User: The target is a bacterial DUF721 domain-containing protein: MKLNQQLNLKEVLLAALKSKLNSSDYCALLLYEKWESICGKEISEKTKPKSLYKNVLTVSVENPVLIFELGFIKNEFITKINEFFSSEINGLHLDKTIKIKNIRFVNK

The starting antibody Fv is: VH: EVQLVESGGGLVQPGGSLRLSCAASGFPFSDYSMHWVRQAPGKGLEWVAYISGNGGTTYYADSVKGRFTISADTSKNTAYLQMNSLRAEDTAVYYCAREILGNRNLGFLYWGQGTLVTVSS VL: DIQMTQSPSSLSASVGDRVTITCRASQSIGNKLAWYQQKPGKAPKLLIYSATYLLSGVPSRFSGSRSGTDFTLTISSLQPEDFATYYCQQSKTKPLTFGQGTKVEIK

This is the structural model for those sequences.
């Protein structure tokens, strides 16, 4: 009982935030929490998802060279993020399909 | 913007030596691995050598192992290929190349213009 | 060492044709395969990485696919600017290796 409650603390916080945030803000939070698993360690150490607005994800990036290079491989991340959203459908953290159309990489 | 500029190519006799340079700009040099890739006239691409960004790890194709040495000088943002005991089959355009995002093994996004090495008597 | 067997060595096609180039790896490389286009006198240009991901800015008529150790580059409707030599390259294990190339000629 007590161990199960401690292991679910993050799930309880996410559920509470789901009910209090609009859909875009909640999706951005979920991406932030899972960022390393989506884009891998090397990229997650140098980038952070910041916001989702009108299906465009804004991602902050450490330096200008990375912004340019990430632009070349943007389609890979759009695919991975949308696959992640699809895998979360039916009640783990999402109750409908959410898709991003584009990513905007910005300097921090 | 990222630029890679090779230099040091030329005509050399068999058994001779030549040092190629790859001057790099537009990125934090020591964070990225550098590669040499060559192409004999009318032939395909052949990977030659690799050096990690910190200079600690090198790899070579079997065809050049023991004869070529890749190195880097981070203070000059320059990679080098020291070619010794040159043979006619080493005749090629030599490119330096850099991968996408350093160590992701995704392929070579940036290439220099190439420098021609001709080994003949 | 991983050998990359590319076919065909050359082909001729008309503008608008669908063109398919294949590469076979001698052992499993997962999705660690890149496709390049090279025009005479120029350095190679990266088109596709990780077998299937089109580099942004590359025309959408290019696509890549994988079935096990067999990899395919497809040009859905050949254009005059697609006259070039195409190379696959495995990026799983050093020494990195290229296919021997496929020369695409436009009639």
């Amino acid at each position: 009982m007590k161990l199960n409650q401690q292991l679910n603390l993050k799930e309880v916080l996410l559920a509470a935030l789901k009910s209090k945030l609009n859909s875009s803000d909640y999706c951005a939070l979920l991406l932030y929490e899972k960022w390393e698993s989506i884009c891998g360690k090397e990229i997650s150490e140098k980038t952070k998802p910041k916001s989702l607005y009108k299906n465009v994800l804004t991602v902050s990036v450490e330096n200008p060279v990375l912004i340019f290079e990430l632009g070349f491989i943007k389609n890979e991340f759009i695919t991975k993020i949308n696959e992640f959203f699809s895998s979360e459908i039916n009640g783990l953290h999402l109750d409908k399909t959410i898709k991003i159309k584009n990513i905007r990489f910005v300097n921090k | 913007e990222v630029q890679l500029v090779e230099s040091g190519g030329g005509l050399v006799q068999p058994g001779g030596s030549l040092r190629l340079s790859c001057a790099a700009s537009g990125f934090p040099f020591s964070d990225y691995s550098m590669h040499w890739v060559r192409q004999a006239p009318g032939k395909g691409l052949e990977w030659v050598a690799y050096i990690s960004g910190n200079g600690g790890t090198t790899y070579y194709a079997d065809s050049v192992k023991g004869r070529f040495t890749i190195s880097a000088d981070t203070s000059k943002n320059t990679a080098y290929l020291q070619m010794n005991s040159l043979r006619a089959e080493d005749t090629a355009v030599y490119y330096c190349a850099r991968e996408i995002l350093g160590n992701r093994n995704l392929g070579f996004l940036y290439w220099g213009q190439g420098t021609l090495v001709t080994v003949s008597s | 060492d991983i050998q990359m067997t590319q076919s065909p060595s050359s082909l001729s096609a008309s503008v608008g044709d669908r063109v398919t180039i294949t590469c076979r790896a001698s052992q499993s490389i997962g999705n660690k395969l890149a496709w390049y286009q090279q025009k005479p006198g120029k350095a190679p240009k990266l088109l596709i990485y990780s077998a299937t991901y089109l580099l942004s800015g590359v025309p959408s008529r290019f696509s890549g696919s994988r079935s096990g150790t067999d990899f395919t580059l497809t040009i859905s409707s050949l254009q005059p600017e697609d006259f070039a030599t195409y190379y696959c390259q495995q990026s799983k294990t050093k020494p990195l290796t290229f296919g021997q190339g496929t020369k695409v000629e436009i009639k």

Advisor: Every structure and binding outcome here is a prediction from a modeled interface, not a measurement.

User: Number each chain sequentially, with H: for heavy, L: for light and no prefix for the target. In the first trial, would L:L55Y with L:S56L disrupt binding?

Advisor: Yes, predicted binding weakens, so the starting design stays the reference. Both original residues rest against F72, and L:S56 hydrogen-bonds to the backbone of G71 and F72. Larger side chains may crowd this spot, but the variant has no reliable pose to confirm that.

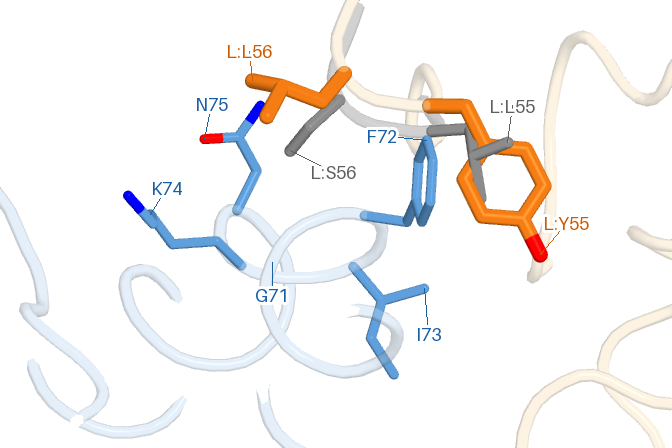
L:S56L and L:L55Y near G71 and F72, with old side chains gray, new ones orange and target residues blue. Dashes in these pictures mark polar contacts in a single prediction; some don't hold up in repeat predictions, and the text doesn't count them.

User: Does the H:G102H, L:Y49I variant bind more tightly or more loosely than the reference?

Advisor: Far more loosely, the prediction says, with no dependable pose. H:G102 has no stable contact, whereas framework residue L:Y49 lies against I73 and E76 and hydrogen-bonds to both. Losing its ring and hydroxyl is the likelier cause.

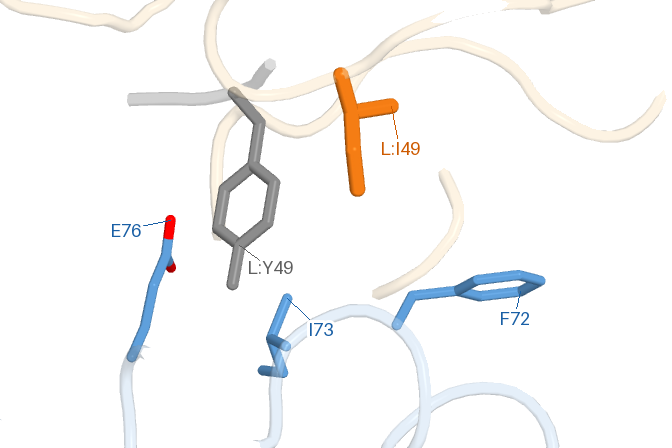
L:Y49I beside F72, I73 and E76.

User: Is H:F27S with H:N103S and H:Y110W a downgrade?

Advisor: No, a predicted upgrade, and it becomes the reference. H:Y110 only grazes F68, E69 and F72, while tryptophan packs against both phenylalanines and hydrogen-bonds to E69. H:E1 also meets F68, though the salt bridges from H:R98 to E69 and H:R104 to E76 disappear. The other mutated positions hardly touch the target, so the larger ring plausibly helps most, but it is not tested alone.

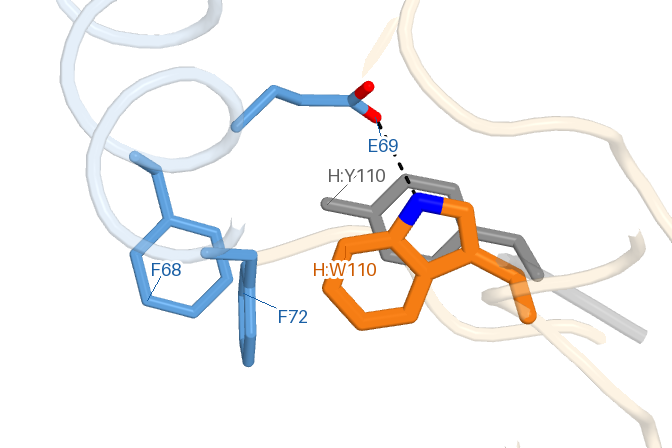
H:Y110W beside F68, E69 and F72.

User: How does H:R104F with H:L106S and L:K94N stack up?

Advisor: Far behind the reference in predicted binding, and without a trustworthy pose. H:R104 only brushes E42, and the other two make no lasting contact, so the contacts do not explain the drop.

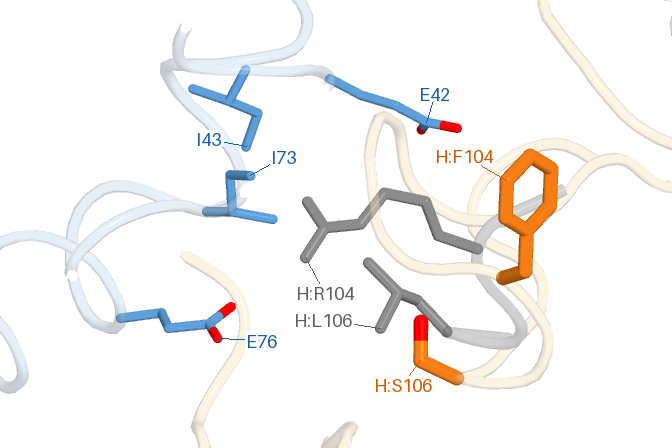
H:R104F and H:L106S with E42, I43, I73 and E76.

User: Would L:Y49K with L:Y53E hurt the binder's grip?

Advisor: Yes, it is expected to weaken greatly, and no clear pose emerges. L:Y49 covers I73 and hydrogen-bonds to E76, while L:Y53 lies on E76 and T79. Flexible, charged side chains probably cannot replace rings lying along this helix.

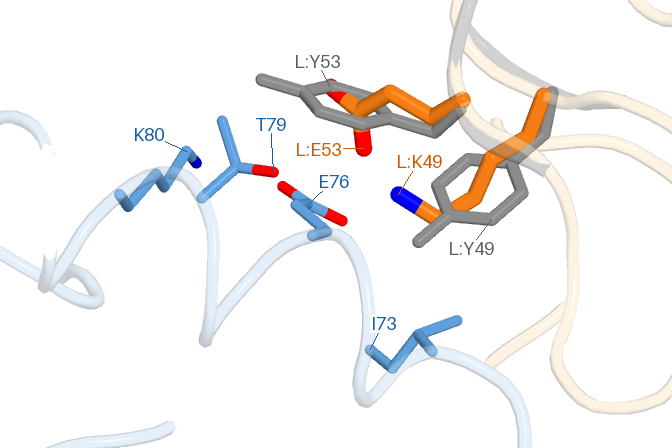
L:Y49K and L:Y53E overlaid on the reference pose, near I73, E76, T79 and K80.

User: Would H:E99D with H:I100V disrupt binding?

Advisor: Yes, modeled binding declines. H:D99 gains a marginal contact with E69, and H:V100 still meets I73 as isoleucine does. A shorter hydrophobic side chain, or an acid near E69, could be responsible.

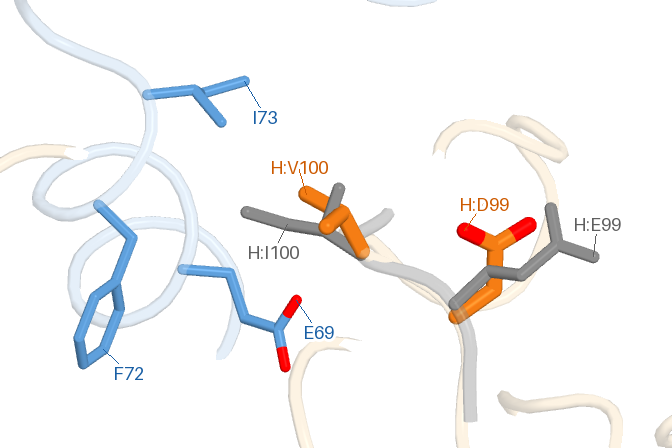
H:I100V and H:E99D near E69, F72 and I73.

User: Does H:L101F with L:S56R bind more tightly or more loosely?

Advisor: More loosely, as predicted. H:F101 reaches E42, I43, K46 and L66 but gives up leucine's packing on E69 and I73 and its backbone hydrogen bond to E69. L:R56 still bonds to G71 and F72 but brings positive charge near K74, and L:L54 loses a backbone bond to N75. Either mutation could be costly.

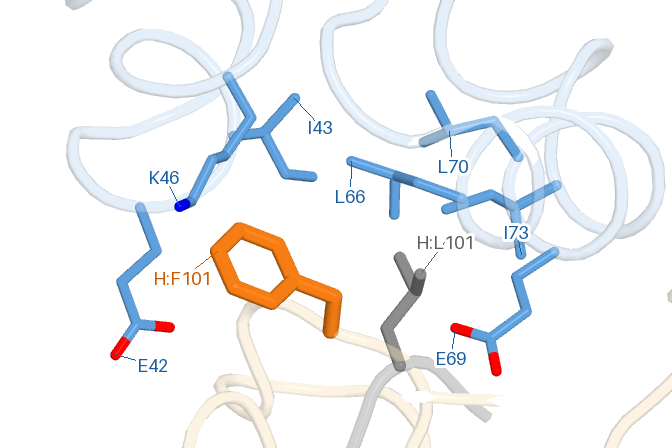
H:L101F among E42, I43, K46, L66, E69 and I73.

User: Should H:I100V with H:W110Y and L:P95R count as a downgrade?

Advisor: Yes, a computed downgrade. H:Y110 keeps a hydrogen bond to E69 but loses tryptophan's packing against F68 and F72, and H:V100 only skims I73. Neither L:P95 nor its replacement engages the target. Reduced hydrophobic contact is a likely explanation.

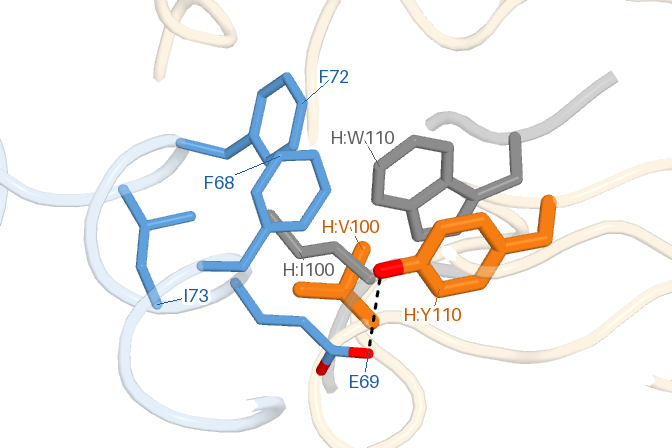
H:W110Y and H:I100V with F68, E69, F72 and I73.

User: How does H:L101N with L:S56L compare with the reference?

Advisor: Far behind it in the prediction, with no settled pose. H:L101 lies against E69 and I73, so polar asparagine may sacrifice packing, while leucine may disturb the bonds from L:S56 to the target backbone.

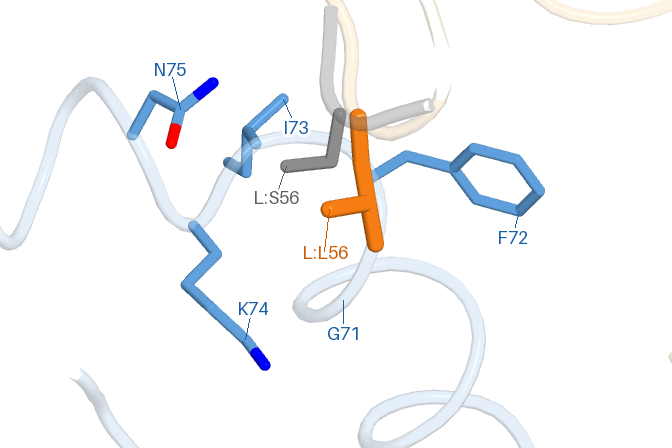
L:S56L overlaid on the reference pose, near G71 and F72.

User: Would H:Y32H with H:I100T and H:W110K hurt the grip?

Advisor: Yes, predicted binding weakens. H:H32 and H:T100 each gain a hydrogen bond to E69, and H:R104 pairs with E76. However, H:I100's packing on I73 goes, as does H:L101's backbone bond to E69, and H:K110 keeps none of tryptophan's contacts. New polar bonds apparently do not repay the lost packing.

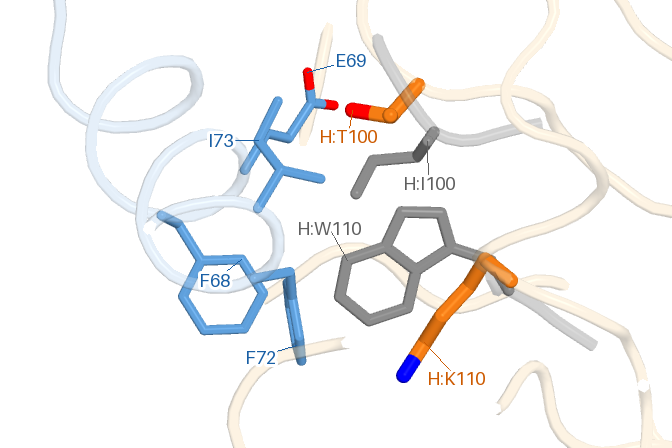
H:W110K and H:I100T with F68, E69, F72 and I73.

User: Would H:W110H with L:Y49W and L:Y53R disrupt binding?

Advisor: Yes, severely, according to the prediction. The three original rings together cover F68, F72, I73, E76 and T79. The variant cannot be placed reliably, so the damage cannot be traced to one mutation.

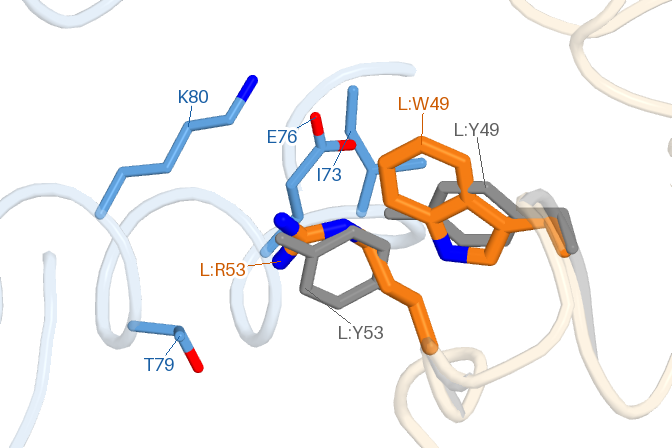
L:Y49W and L:Y53R overlaid on the reference pose, near I73, E76, T79 and K80.

User: Is binding tighter or looser with H:Y32F and L:Y53N?

Advisor: Much looser, as modeled, and the pose is uncertain. H:Y32 only grazes V65 and E69, whereas L:Y53 rests on E76 and T79. Asparagine may be too small to cover that surface.

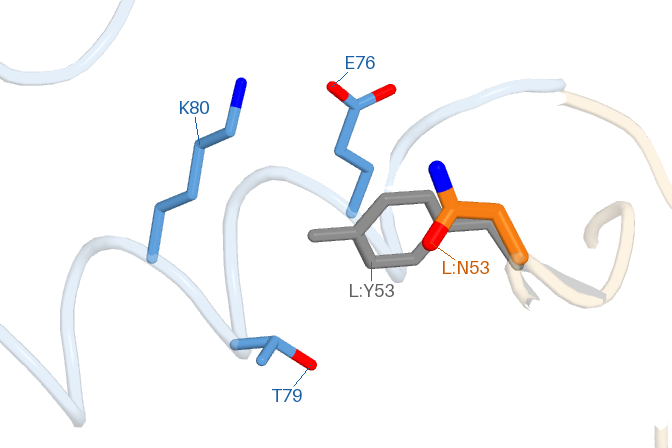
L:Y53N beside E76, T79 and K80.

User: Is H:Y32R with H:L101Y a downgrade?

Advisor: No, a predicted upgrade, and the new reference. H:R32 turns a glancing contact with E69 into a salt bridge. H:Y101 trades I73 for I43 and L66 while keeping the packing and backbone bond at E69 that the phenylalanine variant loses. Both mutations may contribute.

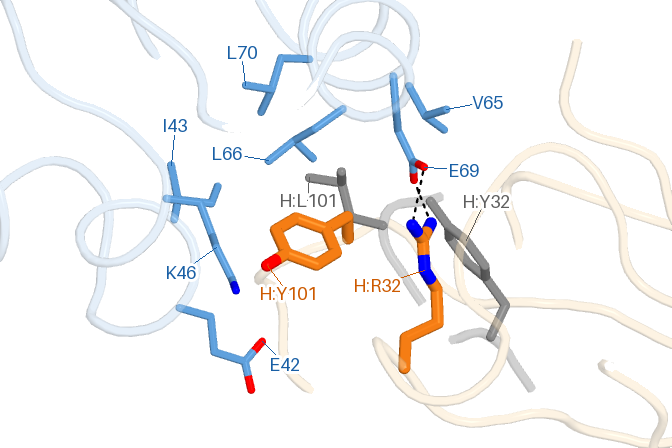
H:L101Y and H:Y32R near I43, V65, L66 and E69.

User: How does H:R32H with H:G102N and L:S56L stack up?

Advisor: Far behind on computed binding, with no credible pose. The mutations remove the arginine that pairs with E69, enlarge a glycine next to E42 and I43, and replace the serine bonded to G71 and F72. Any of these might matter.

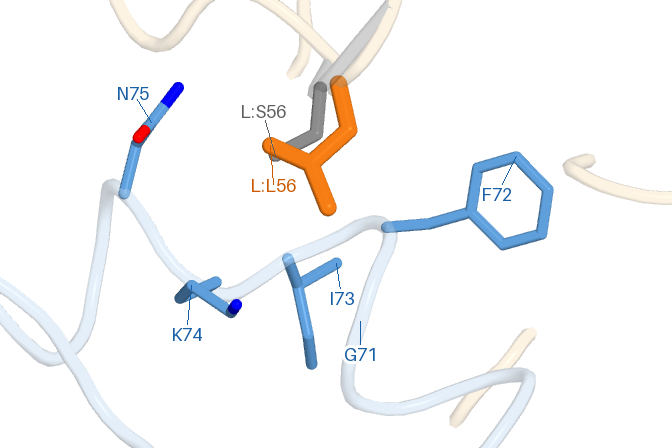
L:S56L overlaid on the reference pose, beside G71, F72 and K74.

User: Would L:Y53R with L:L54I hurt the grip?

Advisor: Yes, predicted binding falls sharply, leaving no reliable pose. L:Y53 lies against E76, while L:L54 only brushes N75. Arginine might seem a natural partner for E76, but the ring's packing may matter more than charge.

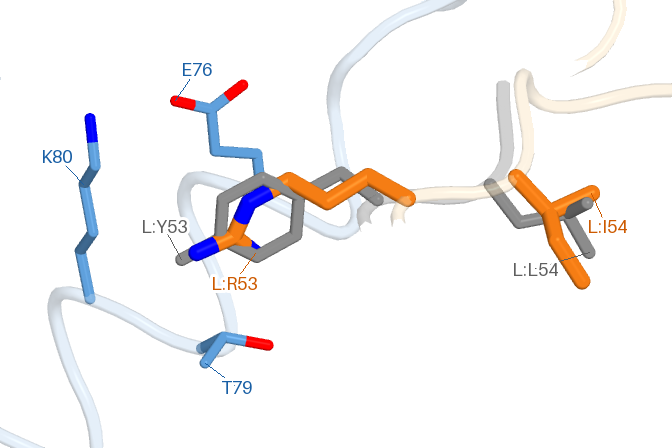
L:Y53R and L:L54I with E76, T79 and K80.

User: Would H:S27V with L:Y53R disrupt binding?

Advisor: Yes, a large loss is predicted, again without a clear pose. H:S27 scarcely reaches V65, so suspicion falls on removing the L:Y53 ring from E76, a change shared with the previous trial.

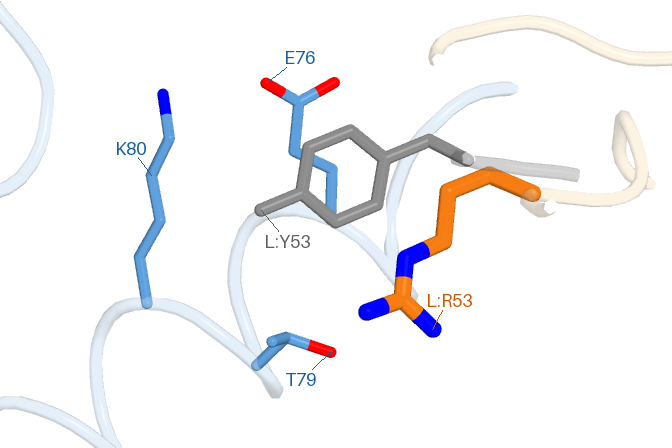
L:Y53R beside E76, T79 and K80.

User: Does H:S103R with L:L54F bind more tightly or more loosely?

Advisor: More tightly in the prediction, so it becomes the reference. Where serine only grazes E42, H:R103 lies against C39, E76 and F77, hydrogen-bonds to the C39 backbone and forms a salt bridge with E76, despite nearby K80. L:F54 makes a backbone bond to N75. H:Y101 and H:R104 both engage E42, while L:S56 loses one bond to F72. Arginine's reach and charge seem to suit this site, though its effect is not isolated.

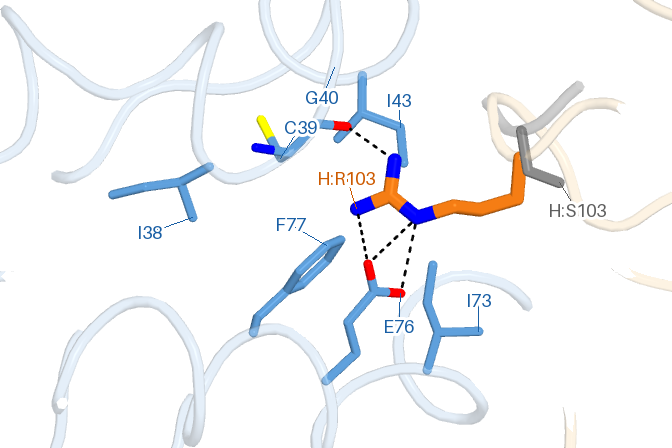
H:S103R among C39, I43, E76 and F77.

User: Is L:Y53N with L:S56L a downgrade?

Advisor: Yes, a predicted downgrade. L:Y53 covers E76, T79 and K80, whereas asparagine hardly reaches E76. L:L56 keeps the backbone bond to F72 but swaps the hydrogen bond to G71 for packing. H:R103's packing on E76 and L:F54's bond to N75 also go, suggesting a poorer fit along the helix.

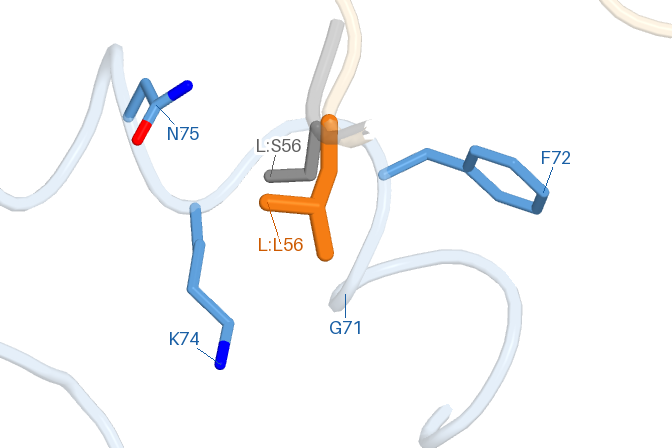
L:S56L beside G71, F72, K74 and N75.

User: Which design is best overall?

Advisor: The one carrying H:F27S, H:Y32R, H:L101Y, H:N103R (by way of serine), H:Y110W and L:L54F. It is predicted to bind far better than the start, with moderate confidence in its interface.

Its sequence is: VH: EVQLVESGGGLVQPGGSLRLSCAASGSPFSDRSMHWVRQAPGKGLEWVAYISGNGGTTYYADSVKGRFTISADTSKNTAYLQMNSLRAEDTAVYYCAREIYGRRNLGFLWWGQGTLVTVSS VL: DIQMTQSPSSLSASVGDRVTITCRASQSIGNKLAWYQQKPGKAPKLLIYSATYFLSGVPSRFSGSRSGTDFTLTISSLQPEDFATYYCQQSKTKPLTFGQGTKVEIK

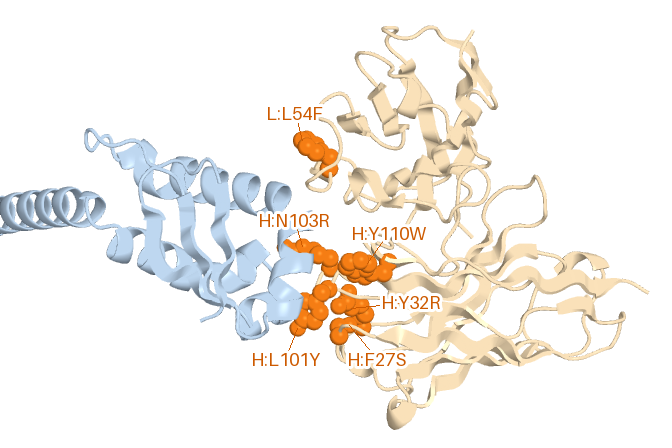
The final complex, with the target pale blue, the binder pale orange and side chains that differ from the start as orange spheres.

User: What does this target want from a binder?

Advisor: The predictions favor aromatic and hydrophobic cover for its helices: tryptophan at H:110 against F68 and F72, leucines at H:109 and L:55 on F72, isoleucine at H:100 on I73, and tyrosine at H:101 across E42, I43 and L66. Around that core, they favor arginines at H:32, H:103 and H:104, paired with E69, E76 and E42 respectively.

They also favor keeping tyrosines at L:49 and L:53 along E76, and a small serine at L:56 by the backbone of G71 and F72. They disfavor replacing those three, shortening H:I100, or trading hydrophobic packing for polar contacts. Because every trial combines mutations, each single-position preference remains an inference.